# Fitting a helical minibinder to a bacterial NifU family protein

How do you cover an oily patch of protein while satisfying the charges around it? That was the problem posed by this site on a bacterial NifU family protein. Its helices offered methionines, branched hydrocarbon side chains and tyrosines, bordered by both acidic and basic groups.

Here is the target: MAETVTSNGPAAGAGTPATEVGTPATGAGTRERVEAVLEMIRPYVQADGGDIELVDIVEDIVQIRLAGACVGCMYSMMTLQAGIERMLKEQVPEIKAVEAIPF

And here is the starting binder, 79 residues long: PPPPAGESAAARDARFRRLIEEFREDRAELRRRFREVRRRGDSPEERAELAELRAALRANRLLIKILIHMWRRLRAARQ

The predicted pose of the binder on its target:
């Protein structure tokens, strides 16, 4: 059971639960919400032989790194980038774009 | 009427459904392009283009799987 993470300074519980899947609670920052979405995506990319990492968020542009079999093909990388961007904007509306950066 | 306790859920379901439809339309266009290039011949240029289209179709299929999984997770979490 995931608890709402509305921690008030002294916090009722010691420590935070290790893993929380799904949409972060209200009050979570943009980065945390982006990371949560990418965590849902990563297992599928990994199962396909690749990986995805969050590099940074600069002026609401999410910078990711894609690795694996899909990266060597321009159309495949553009398709993934555009799709991930659409998914992120649905969950984190303040994001302006997603950029894939080279190694 | 305005969405009650399931308000975000109903709007979210509609958005996911629309996204899935958009990705499926993209898939249909990629498949049409694939068939068209294949019919044109099998020169090295056409083989390279088919490989690009196959990779794009694979990426599209992956995105649809992810979107469905994300949708199922969010529906299950609606407390």
């Amino acid at each position: 059971m995931a608890e709402t993470v509305t921690s008030n300074g002294p916090a009722a519980g010691a420590g935070t639960p290790a893993t929380e899947v799904g949409t972060p609670a209200t009050g979570a920052g943009t980065r945390e919400r982006v990371e949560a979405v990418l965590e849902m995506i990563r297992p599928y990319v990994q199962a396909d032989g690749g990986d995805i990492e969050l590099v940074d968020i600069v002026e609401d542009i999410v910078q990711i790194r894609l690795a694996g079999a899909c990266v060597g093909c321009m159309y495949s990388m553009m398709t993934l980038q555009a799709g991930i961007e659409r998914m992120l904007k649905e969950q984190v509306p303040e994001i302006k774009a997603v950029e894939a950066i080279p190694f | 009427p305005p969405p009650p306790a399931g308000e975000s859920a109903a709007a979210r379901d509609a958005r996911f459904r629309r996204l899935i439809e958009e990705f499926r339309e993209d898939r249909a266009e990629l498949r049409r392009r694939f068939r068209e290039v294949r019919r044109r011949g099998d020169s090295p240029e056409e083989r390279a283009e088919l490989a690009e289209l196959r990779a794009a179709l694979r990426a599209n299929r992956l995105l649809i799987k992810i979107l469905i999984h994300m949708w199922r997770r969010l529906r299950a979490a609606r407390q």

Every structure and binding outcome here came from computer prediction, with nothing measured at the bench.

The binder's second helix lay across the target's M40, Y44, L80 and M87, while its first helix met the target's R86 and E90. At each step, a script introduced mutations into the best binder so far, the running best.

## Step 1: E52M+A55G

We began on the second helix, where binder E52 lay against the target's Y75 and binder A55 against its C73. The predicted consequence of E52M+A55G for complex formation was a gain, and both mutations were kept.

M52 still rested on Y75, while G55 only grazed the target's S76. Methionine may suit an aromatic neighbor better than a charged glutamate does, although the glycine could also have contributed.

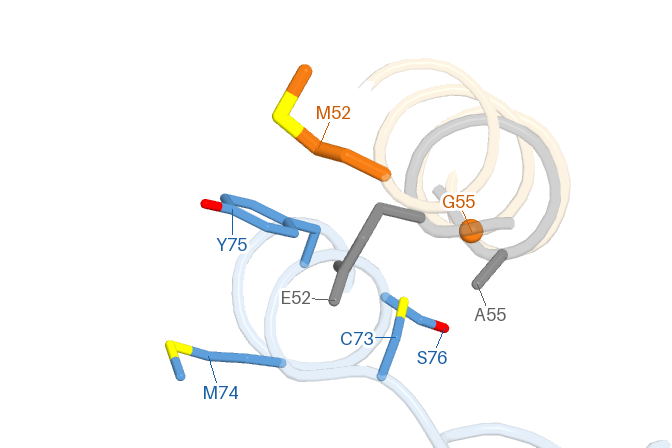
E52M+A55G near target C73, M74, Y75 and S76, with old side chains in gray, new ones in orange and target residues in blue. Only one of the repeated predictions is pictured each time, with dashes for its possible hydrogen bonds; the text counts only contacts that most of the models share.

## Step 2: P3A+F16M+R73K

Binder P3, in a loop, touched the target's P93. On the helices, F16 met target Q91 and R73 met target M40. My guess, from the prediction, was that P3A+F16M+R73K strengthened binding, and it became the running best.

A3 had no lasting contact, M16 just brushed Q91, and K73 stayed on M40. These contacts offered no clear explanation for the gain.

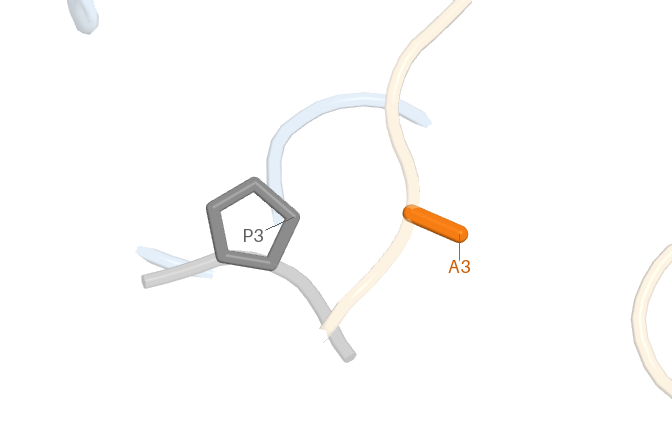
P3A, with the old binder laid onto the new pose and no target residue close enough to draw.

## Step 3: F23R+M52L+I66W

Binder F23 covered the target's G83 and R86, M52 lay on its Y75, and I66 nestled among its I41, Y44 and M87. The F23R+M52L+I66W variant's predicted affinity decreased sharply, and it was dropped.

The model could not place this binder reliably, so there were no new contacts to read. Tryptophan may have been too large for the isoleucine's space, and arginine may have been repelled by target R86.

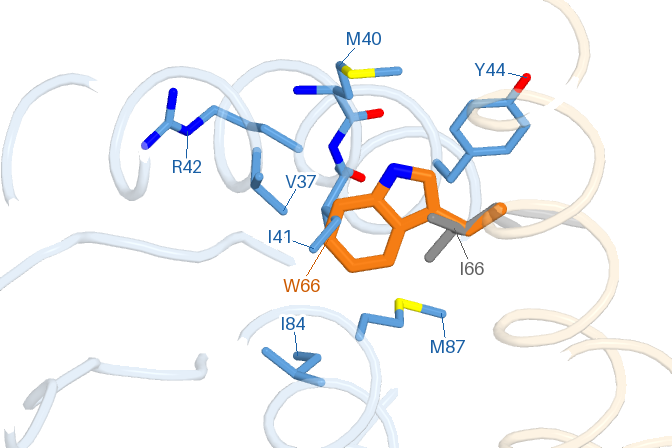
I66W, with the variant laid onto the earlier pose, among target V37, M40, I41, R42, Y44, I84 and M87.

## Step 4: R15L+L67M+K73L

Binder R15 formed a salt bridge with the target's E90 and a hydrogen bond to its backbone. L67 rested on target M87, and K73 on target M40. Given R15L+L67M+K73L, the variant was expected to fall far short of the running best, which stayed in place.

All three new side chains touched the same partners, but leucine could supply neither of R15's polar interactions. That loss was the most visible suspect.

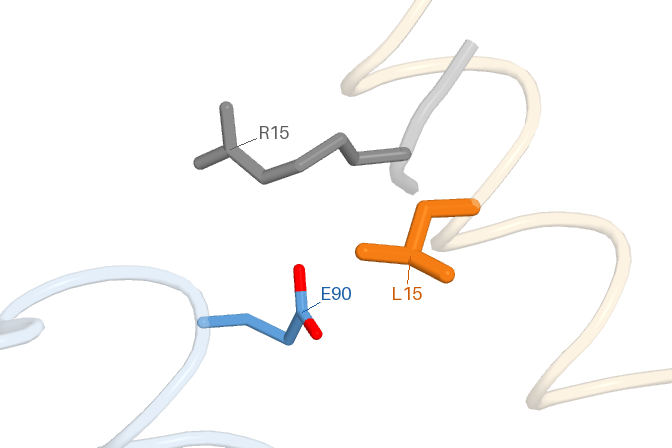
R15L beside the target's E90.

## Step 5: N60H+L63A+K73R

Binder N60 skimmed the target's T79, L63 sat against its L80, G83 and M87, and K73 lay on its M40. Put simply, N60H+L63A+K73R made the modelled binder stick much less tightly, so it was set aside.

H60 still skimmed T79, and R73 only grazed target E20 and M40. A63 barely reached M87, and binder G55 lost a backbone hydrogen bond to target S76. Alanine probably left too much empty space in the middle of the interface.

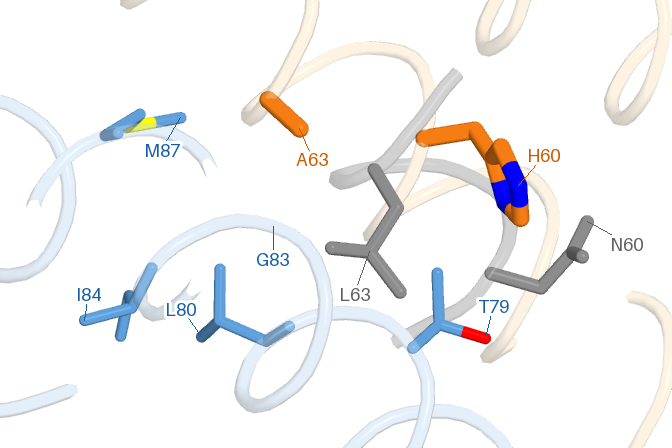
L63A+N60H near target T79, L80, G83, I84 and M87.

## Step 6: A59G+L67A+M70I

Along the second helix, binder A59 pressed on the target's S76, T79 and L80, L67 on its M87, and M70 on its M40. With A59G+L67A+M70I, the binder was predicted to hold the target more firmly, and all three were carried forward.

G59 and A67 only brushed their old partners, while I70 reached both M40 and target Q91. On the first helix, binder M16 gained contact with Q91, and L19 moved from target E90 to R86 and M87. Smaller side chains may have let the helices settle differently, though no single mutation could claim the credit.

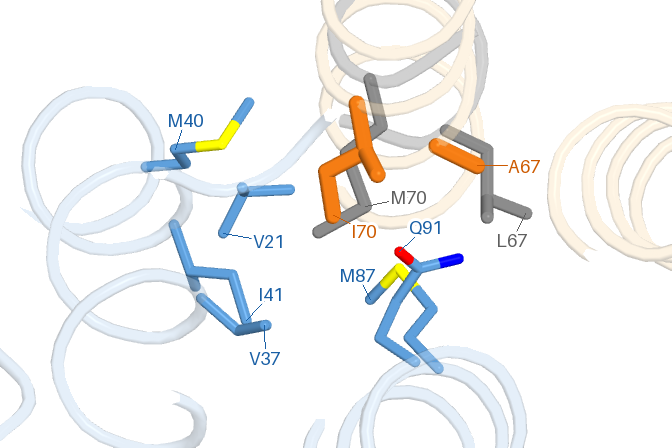
M70I+L67A with target V21, V37, M40, I41, M87 and Q91.

## Step 7: L19E+G55D+L62Y

Binder L19 now lay on the target's R86 and M87, G55 grazed its Y75 and S76, and L62 leaned on its D48 and L80. For L19E+G55D+L62Y, the computed effect on complex formation was a large loss, and the running best stood.

No trustworthy pose emerged. Acids placed close to the target may have been costly to strip of water, or tyrosine may have overfilled the leucine's place.

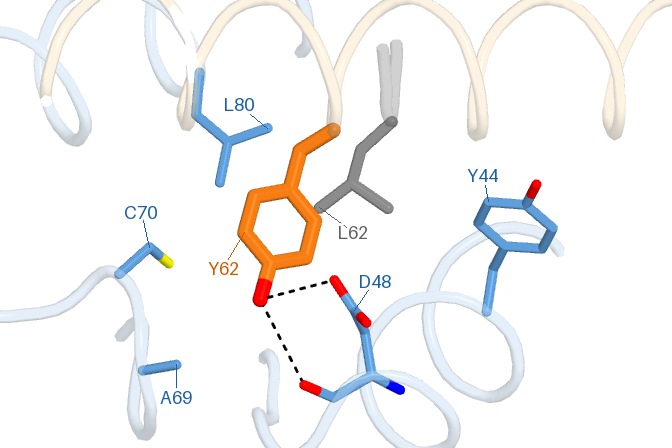
L62Y near target Y44, D48, A69, C70 and L80.

## Step 8: D26E+L63N+L74V

Binder D26 made a salt bridge with the target's R86, L63 touched its T79, L80 and G83, and L74 brushed its Q91. My reading of the prediction was that D26E+L63N+L74V strengthened binding, making this the new running best.

The pose shifted. E26 kept the salt bridge and V74 still brushed Q91. Binder I70 gained target M87, while M16 loosened from Q91. Now look at N63: it lay against L80, G83 and M87 and also hydrogen-bonded to the backbone of T79. Asparagine is close to leucine in size, so it plausibly filled the space while adding a directional anchor.

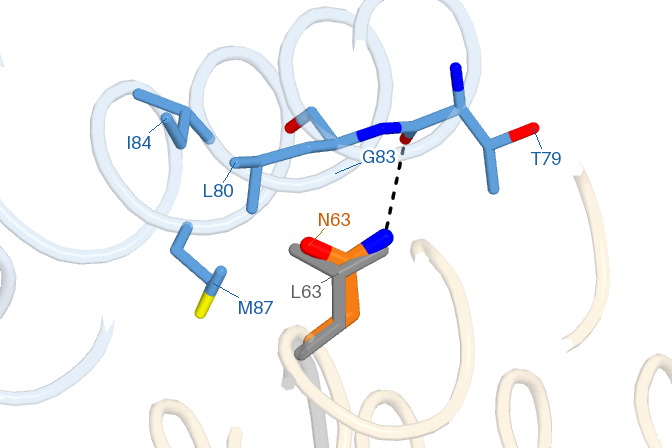
L63N among target T79, L80, G83, I84 and M87.

## Step 9: F23S+A56T+N63I

Binder F23 covered the target's G83, R86 and M87, A56 skimmed its Y75, S76 and T79, and N63 held the T79 backbone. The F23S+A56T+N63I variant's computed affinity fell steeply, and it was discarded.

S23 had no persistent partner, and T56 touched Y75 and T79 only lightly. I63 met target L80 and G83 without the hydrogen bond. Losing the ring and the anchor together probably explained the drop.

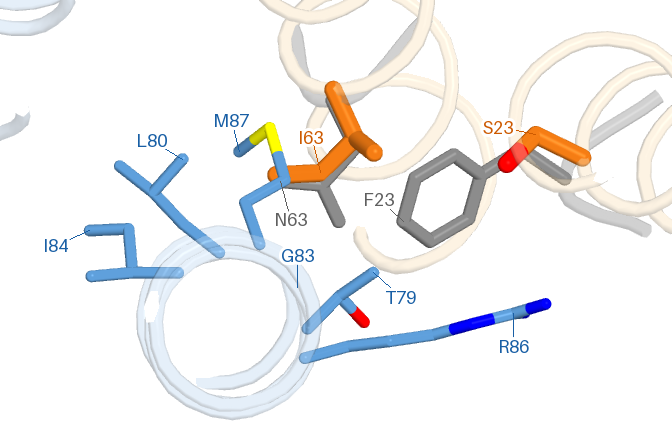
N63I+F23S near target T79, L80, G83, I84, R86 and M87.

## Step 10: A9P+K73R

Binder A9, on the first helix, had no regular contact with the target, and K73 lay on target M40. Given A9P+K73R, the variant was expected to roughly equal the running best, and it was not adopted.

P9 stayed clear, R73 kept M40, and binder M16 picked up target E90. Lysine and arginine both have hydrocarbon stems that can rest on methionine, which may be why they seemed interchangeable here.

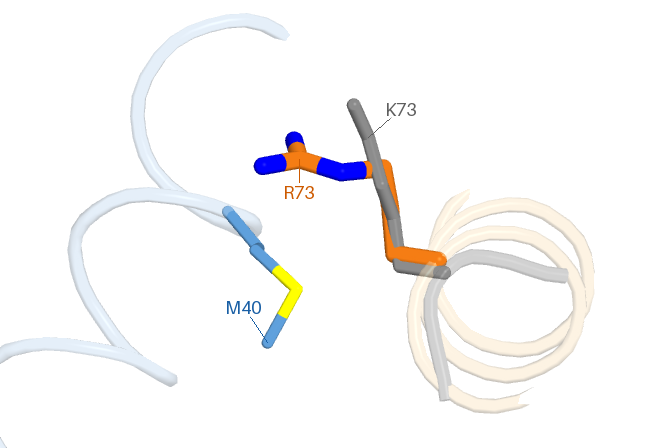
K73R beside the target's M40.

## Step 11: E26R+A56R+K73R

Binder E26 paired with the target's R86, A56 lightly touched its Y75, S76 and T79, and K73 met its M40. In short, E26R+A56R+K73R left the modelled binder sticking about as before, so the running best remained.

R26 lost the salt bridge, and binder F23 slipped off R86. R56 grazed Y75 and T79, while R73 held M40. Tolerating a reversed charge suggested that the salt bridge at binder position 26 was dispensable.

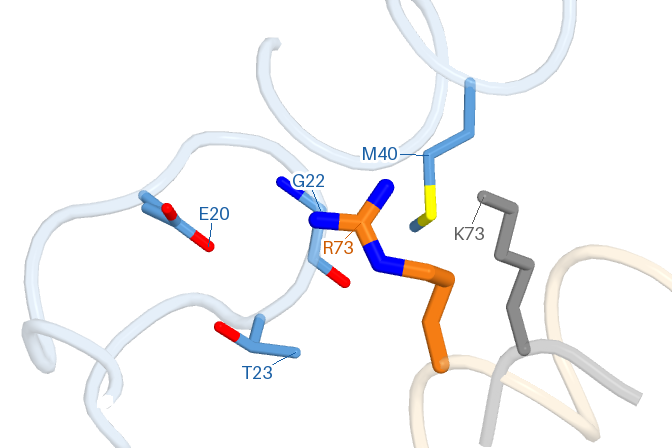
K73R near target E20, G22, T23 and M40.

## Step 12: L19I+R58I+K65R

Binder L19 rested on the target's R86 and M87, and K65 on its Y44. R58 formed a salt bridge with target D48 and touched C70 and S76. With L19I+R58I+K65R, the binder was predicted to hold the target about as firmly, and nothing was carried forward.

I19 met R86 and target E90, I58 kept only S76, and R65 stayed on Y44. The salt bridges from binder positions 58 and 26 both disappeared. Perhaps competition from water had limited their worth, or the other changes compensated.

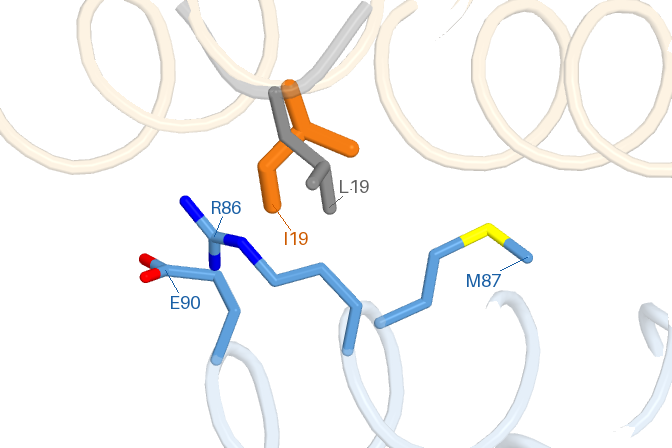
L19I near target R86, M87 and E90.

## Step 13: A3L+E26D+N63I

Binder A3 had no stable partner, E26 paired with the target's R86, and N63 bonded to its T79 backbone. The modelled consequence of A3L+E26D+N63I for the complex was a loss, and the variant was dropped.

L3 stayed free, D26 scarcely reached R86, and binder I70 lost target M87. I63 touched target L80, G83 and M87 but could not make the hydrogen bond. Since position 26 had tolerated even arginine, position 63 was the likelier cause.

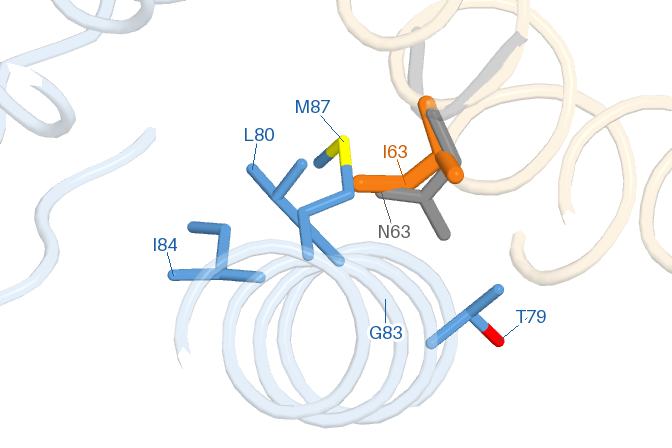
N63I among target T79, L80, G83, I84 and M87.

## Step 14: N63L+A67V+K73H

Alongside binder N63 and its bond to target T79, A67 now sat against the target's M87, and K73 against its M40. My guess, following the model, was that N63L+A67V+K73H weakened binding, so the running best was retained.

L63 touched target T79, L80 and G83 without a hydrogen bond. V67 and H73 kept their partners, but binder F23 and I70 both lost M87. The missing anchor may have mattered, and valine may have crowded its neighbors off that methionine.

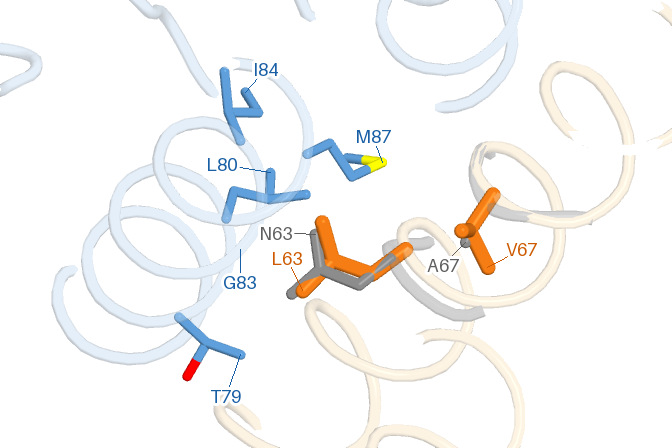
N63L+A67V near target T79, L80, G83, I84 and M87.

## Step 15: A3K+G59I

Binder A3 was still free of the target, and G59 just brushed target S76, T79 and L80. The A3K+G59I variant's predicted affinity decreased, and it was not kept.

K3 reached target P93, I59 pressed on all of the glycine's neighbors, and binder A56 gained target Y75. Yet binder L62 and N63 lost L80, and N63 also lost target G83. Isoleucine seemed to act as a wedge, making its own contacts at its neighbors' expense.

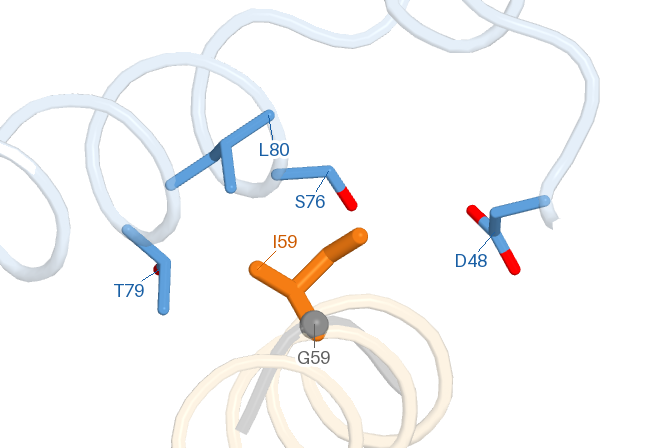
G59I, with the old binder laid onto the new pose, near target D48, S76, T79 and L80.

## Step 16: M16N+F23R+K65A

Binder M16 skimmed the target's M87, E90 and Q91, F23 covered its G83, R86 and M87, and K65 lay on its Y44. Given M16N+F23R+K65A, the variant was expected to bind far more weakly than the running best, and it was set aside.

N16 hydrogen-bonded to Q91 and A65 still touched Y44, but R23 put a positive charge beside R86. Binder E26 lost its salt bridge, and L19 moved from M87 to E90. Charge repulsion and the missing ring were the probable causes.

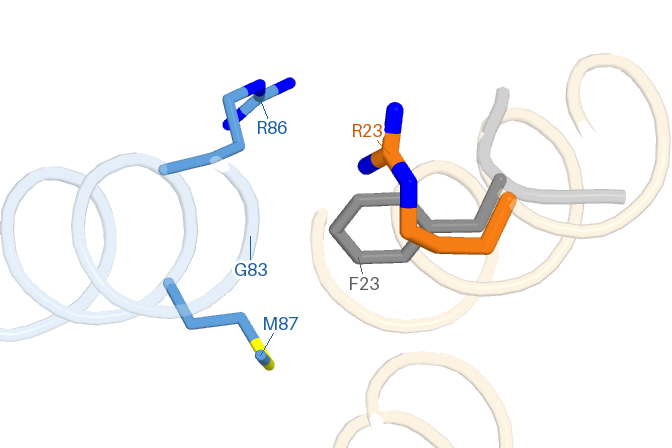
F23R near target G83, R86 and M87.

## What the predictions favored

The overall best was the design from step 8, predicted to bind far better than the start, with a confidently modelled interface. It carried P3A+F16M+D26E+E52M+A55G+A59G+L63N+L67A+M70I+R73K+L74V.

Its sequence was: PPAPAGESAAARDARMRRLIEEFREERAELRRRFREVRRRGDSPEERAELAMLRGALRGNRLNIKIAIHIWRKVRAARQ

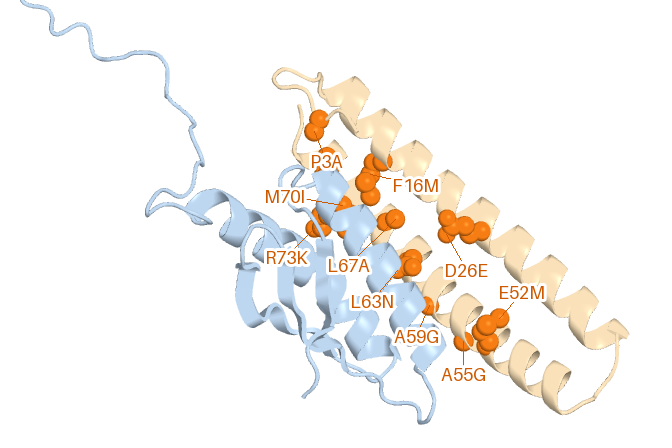
The whole final complex, with the target in pale blue, the binder in pale orange and side chains that differ from the start as orange spheres.

So what did this target want? Mutations always came in groups, so these lessons are inferences. The predictions favored a nonpolar core, with binder F23 over target G83 and M87, L62 on target L80, I66 among target I41, Y44 and M87, and I70 on target M40 and M87. Every variant that replaced F23, L62 or I66 fared far worse.

Within that core, they favored asparagine at binder position 63, bonded to the target's T79 backbone, and small residues at binder positions 55, 59 and 67. Around it, they favored binder R15 paired with target E90, a branched nonpolar residue at 19, and lysine or arginine at 65 and 73, resting on target Y44 and M40. The salt bridges from binder positions 26 and 58 appeared optional.

The changes to avoid, on these predictions, were extra bulk at binder positions 59, 62 and 66, acids at 19 and 55, a positive charge at 23, and a purely nonpolar side chain at 63.